# Nanobody variants against a Cupriavidus DUF3077 domain-containing protein

Target, the DUF3077 domain-containing protein (possibly one domain of it): MTDIEHDDLFRRVGYYDFRAYTQRTSNGLNQGFVLVLHHMMLGTVQSVFRAGKPQAQSAIALAMALEKLQHLVAIAAEDDLPLGSGEQSI

Starting nanobody, numbered sequentially along the chain: EVQLVESGGGLVQPGGSLTLSCAASGFTGPIYGMAWYRQAPGKKRELVAYITKSGVTYYMKSVKGRFTISRDNAKNSVYLQMNSLRAEDTAVYYCAAHTPSYDDFYWGQGTLVTVSS

Predicted complex (target, then binder):
């Protein structure tokens, strides 16, 4: 069990939702991710960011994902994120 | 060449406190994360605490609330404040670090912590 709370893994900033999570890789390591949902007038853009490289310890992979989430949240609080799922503009 | 040097281990009584320190040198790029692991005789090495460059922390369940990991990025150093020590905390404590471009840890030689009445 990690010391990271579930509320720490989810953030909303304006029209962005962020979720940090991990997935086990095919070779048994753990990859951290941040899911970003950008809610716009015409729909929602979904992007997934990798947080570093896979780790043997899932707790480390999750900490790396949370650090990535905090970084993305800081950017979104001041500017739009450059999301790559489509050519959408605000 | 990469080196991690631990210090601060010793003999303490149950309920006592110790501060472990680790200085990293020889890294050519930034250190991403730093950790403390421990290994008791006959047991597997286990992650005690981890801290990212920006200060995101993890603690193993049995030490949460008693131990505090911190780092000084300017000195490439990591610290473990250990309070309310228990006999089961007796182990060799290892400092570890990794970079963004390297997924495995570099390790120190360890420092012994003995908690005994």

All structures and outcomes here are computed predictions, not laboratory measurements.

## Step 1: Y32F

Y32F, in CDR1, is predicted to impair binding, so the starting nanobody remains the reference, the best design so far. Binder Y32 rests against target M64. Phenylalanine keeps the ring and removes only the hydroxyl, yet the variant cannot be placed reliably on the target. The contacts do not explain why.

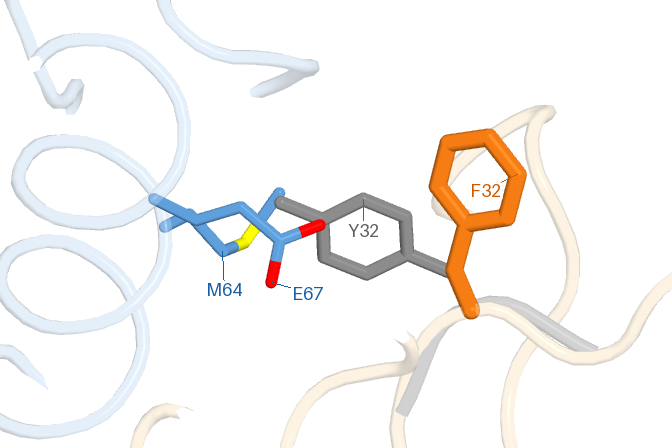
Y32F overlaid on the reference pose near target M64 and E67, with the old side chain gray, the new one orange and target residues blue. Here and below, any dashes link polar atoms that lie close in one sampled model; only those that persist from model to model count as bonds in the text.

## Step 2: Y58V

With Y58V in CDR2, computed binding goes up, and this variant becomes the reference. The tyrosine lies against target A59, in a helix. Valine keeps that contact and also reaches target I4, near the N-terminus, which suggests that a compact hydrophobic group fits better between the two. Elsewhere, binder K53 gains a salt bridge to target E67.

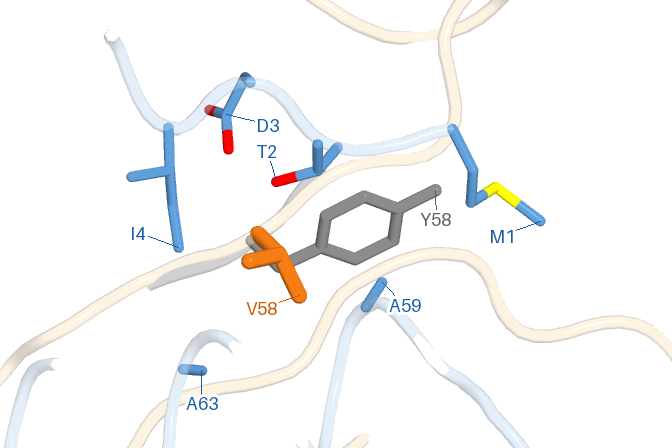
Y58V with target M1 to I4, A59 and A63.

## Step 3: T99D

The CDR3 mutation T99D is predicted to improve binding greatly and is carried forward. Neither threonine nor aspartate touches the target consistently, so the effect is probably indirect, perhaps through the shape of the loop.

Binder H98 gains a hydrogen bond to target Q55, and binder V58 now meets target A63. Binder K61 replaces binder K64 against target D3. The salt bridge from binder K53 to target E67 disappears, as does a contact between binder L47 and target Q57.

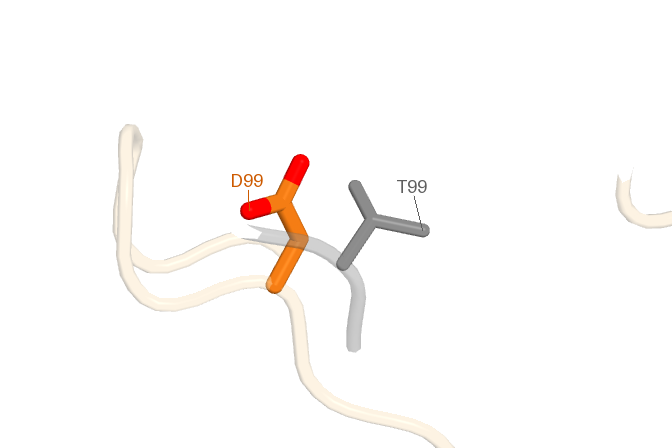
T99D, with the previous binder overlaid on the new pose and no target residue near enough to draw.

## Step 4: P100G

P100G is expected to give a weaker binder and is not kept. Binder P100 sits against target M64 and makes a backbone hydrogen bond to target Q55, whereas glycine only grazes target K53 and Q55. Binder H98 loses its hydrogen bond to Q55, binder D103 its packing there, and binder Y32 its packing against target E67. Proline's rigid ring may hold CDR3 in a shape that flexible glycine cannot maintain.

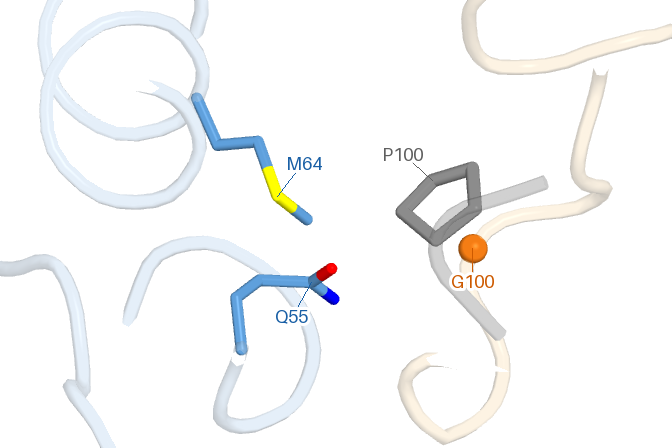
P100G with target Q55 and M64.

## Step 5: T52Y

Computed binding goes down sharply with T52Y, and the reference stands. In CDR2, binder T52 fits against target A63 and E67 and hydrogen-bonds to the glutamate. With tyrosine, no dependable complex emerges. Its ring is probably too large for a position so close to the helix.

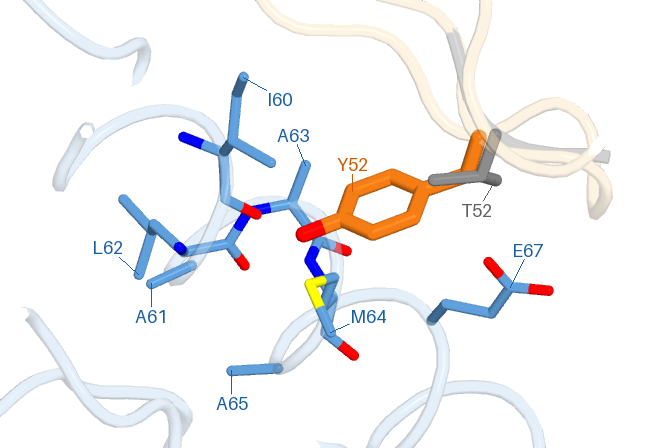
T52Y overlaid on the reference pose, with target I60 to A65 and E67.

## Step 6: Y32A, T52S and S101D

Together, Y32A, T52S and S101D are predicted to impair binding severely and are set aside. Alanine gives up binder Y32's packing against target M64 and E67 and its hydrogen bond to E67. Binder S52 still hydrogen-bonds to that glutamate but lacks threonine's packing against the helix. Binder position 101 skims target K53 before and after. This step alone cannot apportion the loss among the mutations.

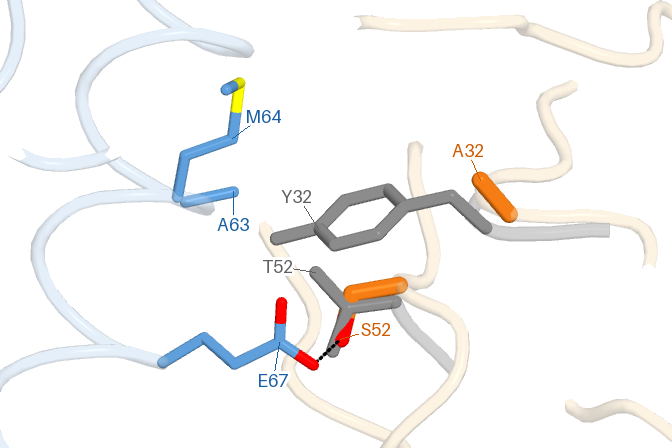
T52S and Y32A with target A63, M64 and E67.

## Step 7: V56S, V58I and D103W

The variant carrying V56S, V58I and D103W is expected to be a much weaker binder and is dropped. In the reference, binder V56 covers target A63, L66 and E67, while binder V58 meets target I4, A59 and A63. Binder D103 lies against target Q55 and hydrogen-bonds to the backbone of target A56.

The variant has no well-defined placement. Lost hydrophobic surface at 56, extra bulk at 58 or the missing carboxylate at 103 could each contribute.

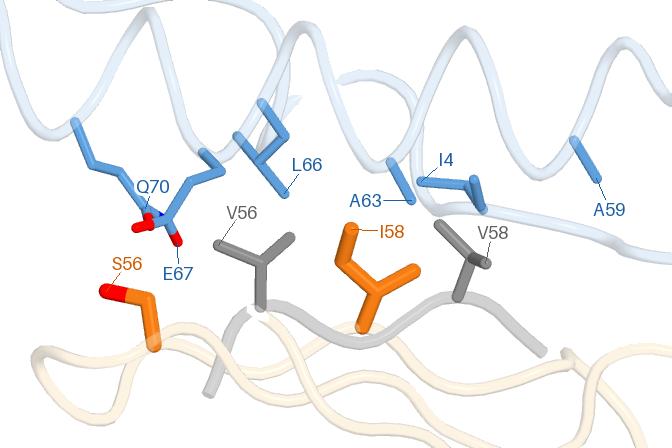
V58I and V56S with target I4, A59, A63, L66, E67 and Q70.

## Step 8: Y32T

Y32T leaves computed binding about the same, so the reference is retained. Threonine makes none of the tyrosine's contacts with target M64 and E67, while binder S54 gains a backbone hydrogen bond to E67. The aromatic ring appears dispensable in this background, possibly because CDR2 compensates.

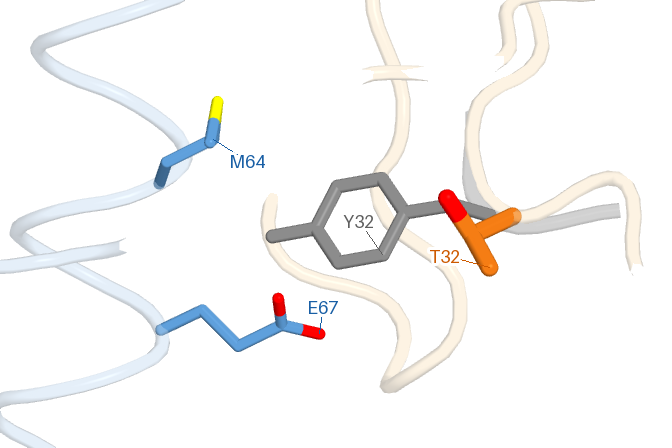
Y32T with target M64 and E67.

## Step 9: P100R

P100R is predicted to impair binding greatly, and proline stays. Arginine makes no lasting contact to replace those with target Q55 and M64. Binder H98 and D103 also let go of Q55, and D103 loses its bond to the backbone of target A56, although binder Y102 now meets target K53. As with glycine, neighboring contacts are lost too, supporting the idea that proline organizes the loop.

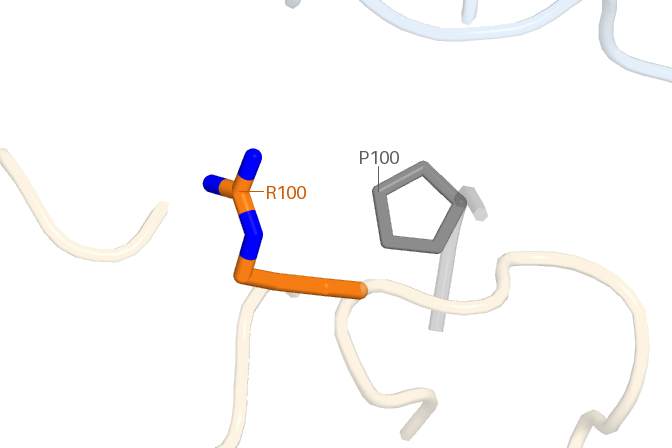
P100R, with the previous binder overlaid on the new pose and no target residue near enough to draw.

## Step 10: Y32N, T52Y and V58F

Combining Y32N, T52Y and V58F sends computed binding far down, and none is kept. The original residues contact target I4 and the helix face from A59 to E67, but the variant's position on the target is uncertain. T52Y, very unfavorable alone, may be enough to account for this; the other mutations are not isolated.

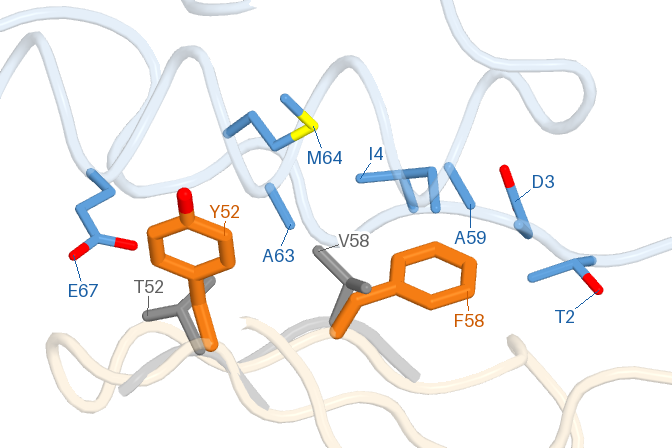
V58F and T52Y overlaid on the reference pose, with target residues including I4, A59, A63 and E67.

## Step 11: S101N

S101N is predicted to leave binding essentially unchanged, and the reference holds. Serine and asparagine both merely brush target K53, as would suit a tolerant position at the edge of the interface. Binder K61 loses its contact with target D3 at no evident cost.

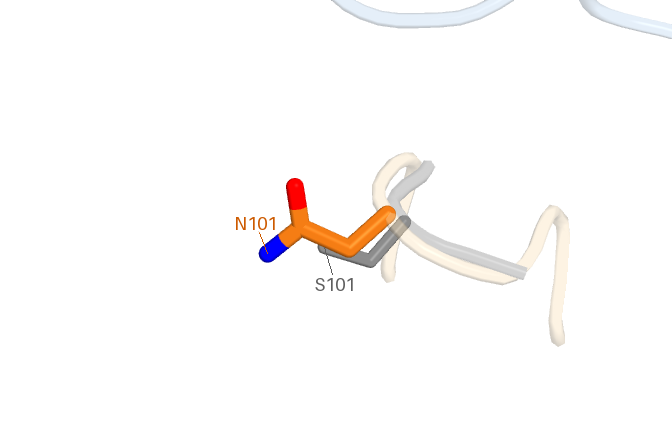
S101N, with no target residue near enough to draw.

## Step 12: T52S

On its own, T52S is expected to give a far weaker binder, so threonine remains. Serine retains a hydroxyl but lacks the methyl group that probably helps binder T52 nestle against target A63 and E67. This variant yields no trustworthy bound arrangement, but the packing lost in step 6 fits that reading. With tyrosine also disfavored, the position seems to need a closely matched size and shape.

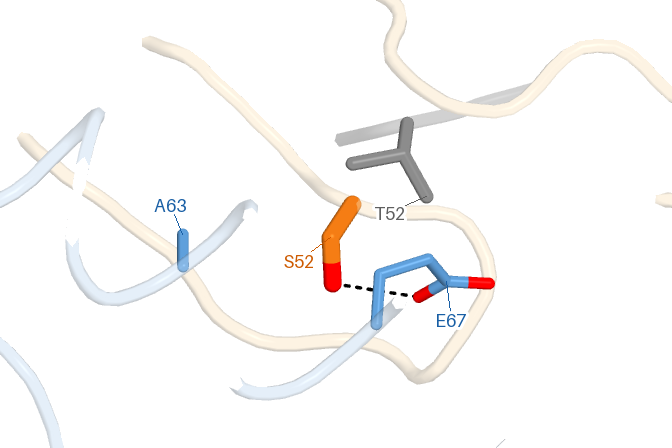
T52S with target A63 and E67.

## Step 13: Y32D, Y59D and S101D

Computed binding goes up with Y32D, Y59D and S101D, and all three enter the reference. Binder Y59 only grazes target T2, D3 and I4, whereas D59 forms a backbone-to-backbone hydrogen bond with target D3. Binder D32 gives up the tyrosine's contacts with target M64 and E67, and binder S54 gains a backbone hydrogen bond to E67. Binder position 101 still skims target K53.

The new main-chain pairing may help secure the target's N-terminus, but the improvement cannot be assigned to any single mutation.

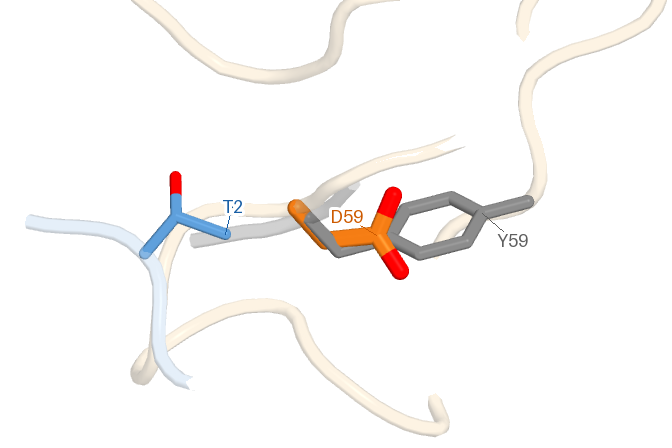
Y59D with target T2.

## Step 14: S54R, V58L and H98R

S54R, V58L and H98R together are predicted to impair binding heavily and are discarded. In the reference, binder S54 hydrogen-bonds to target E67, binder H98 to target Q55, and binder V58 sits among target T2, I4, A59 and A63. No reliable complex is predicted for the variant. Long arginines may disrupt the close polar contacts, and leucine may crowd the valine's site.

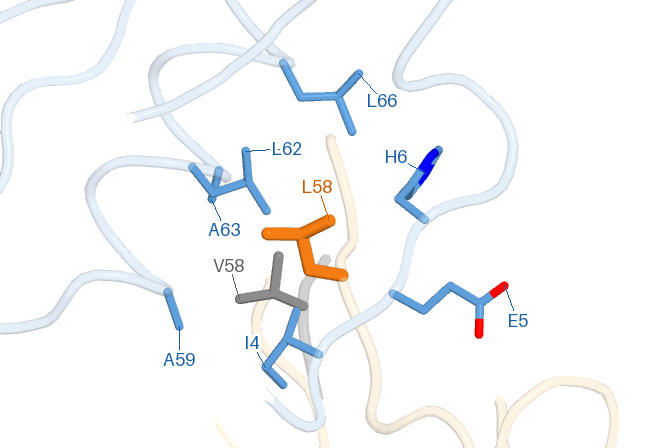
V58L with target residues including I4, A59, L62 and A63.

## Step 15: Y50I, K53H and V56W

A much weaker binder is expected from Y50I, K53H and V56W, leaving the reference in place. Binder Y50 lies across target I60 and A63, binder V56 meets target L66 and E67, and binder K53 just reaches E67. How the variant would sit is unresolved. Removing a broad ring at 50 and adding one at 56 plausibly spoils the fit of CDR2 along the helix, though the effects cannot be separated.

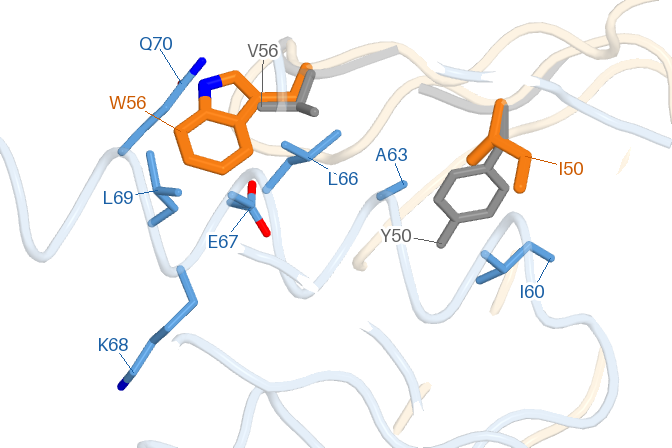
V56W and Y50I overlaid on the reference pose, with target I60, A63 and L66 to Q70.

## Step 16: Y50F, S54T and D103E

With Y50F, S54T and D103E, computed binding goes down steeply, and the reference is unchanged. Binder F50 still covers target I60 and A63, and binder T54 keeps the contacts with target E67. Binder E103 retains the bond to the backbone of target A56 but no longer lies against target Q55, while binder P100 loses its hold on target Q55 and M64. CDR3 may have shifted, though which of these conservative mutations is responsible is unknown.

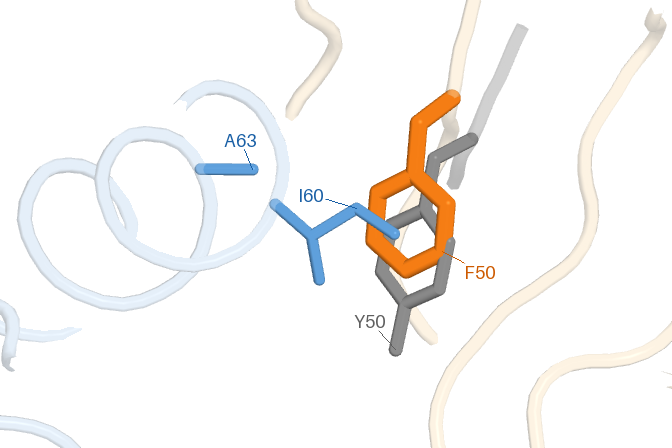
Y50F with target I60 and A63.

## The final design and what the target wants

The best design overall comes from step 13. It carries Y32D, Y58V, Y59D, T99D and S101D, has a confidently predicted interface, and is expected to be a far stronger binder than the start.

Final nanobody: EVQLVESGGGLVQPGGSLTLSCAASGFTGPIDGMAWYRQAPGKKRELVAYITKSGVTVDMKSVKGRFTISRDNAKNSVYLQMNSLRAEDTAVYYCAAHDPDYDDFYWGQGTLVTVSS

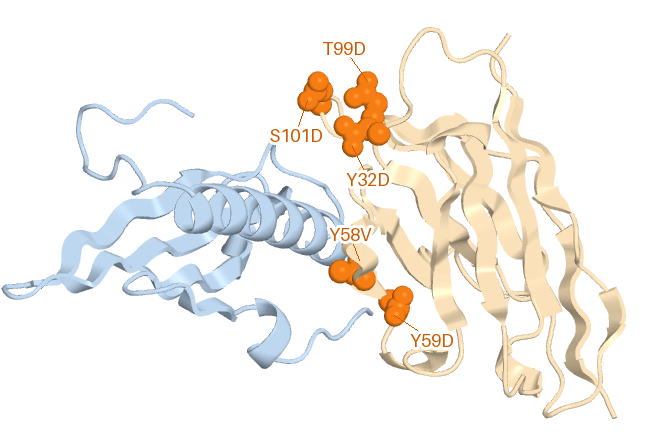
The final complex, with the target pale blue, the binder pale orange and side chains that differ from the start as orange spheres.

The predictions favor a close fit along the target helix. Binder Y50 and F105 lay aromatic rings on target I60, binder V56 and V58 supply compact hydrophobic surfaces, and binder T52 and S54 offer small polar groups to target E67. Single mutations support threonine at 52 and valine over tyrosine at 58. Beside the helix, the backbones of binder D59 and K61 pair with target D3 and M1.

At the target's Q55 to Q57 loop, the favored design makes hydrogen bonds through binder Y37, H98, P100 and D103. The predictions prefer proline at 100 and aspartate at 99, although the latter has no stable contact. Binder position 101 accepts small polar residues, and position 32 can do without its ring.

The predictions argue against serine or tyrosine at binder position 52, glycine or arginine at 100 and, in the starting background, phenylalanine at 32. They also disfavor combinations that enlarge binder positions 54, 56, 58, 98 or 103, though those mutations are tested only in groups.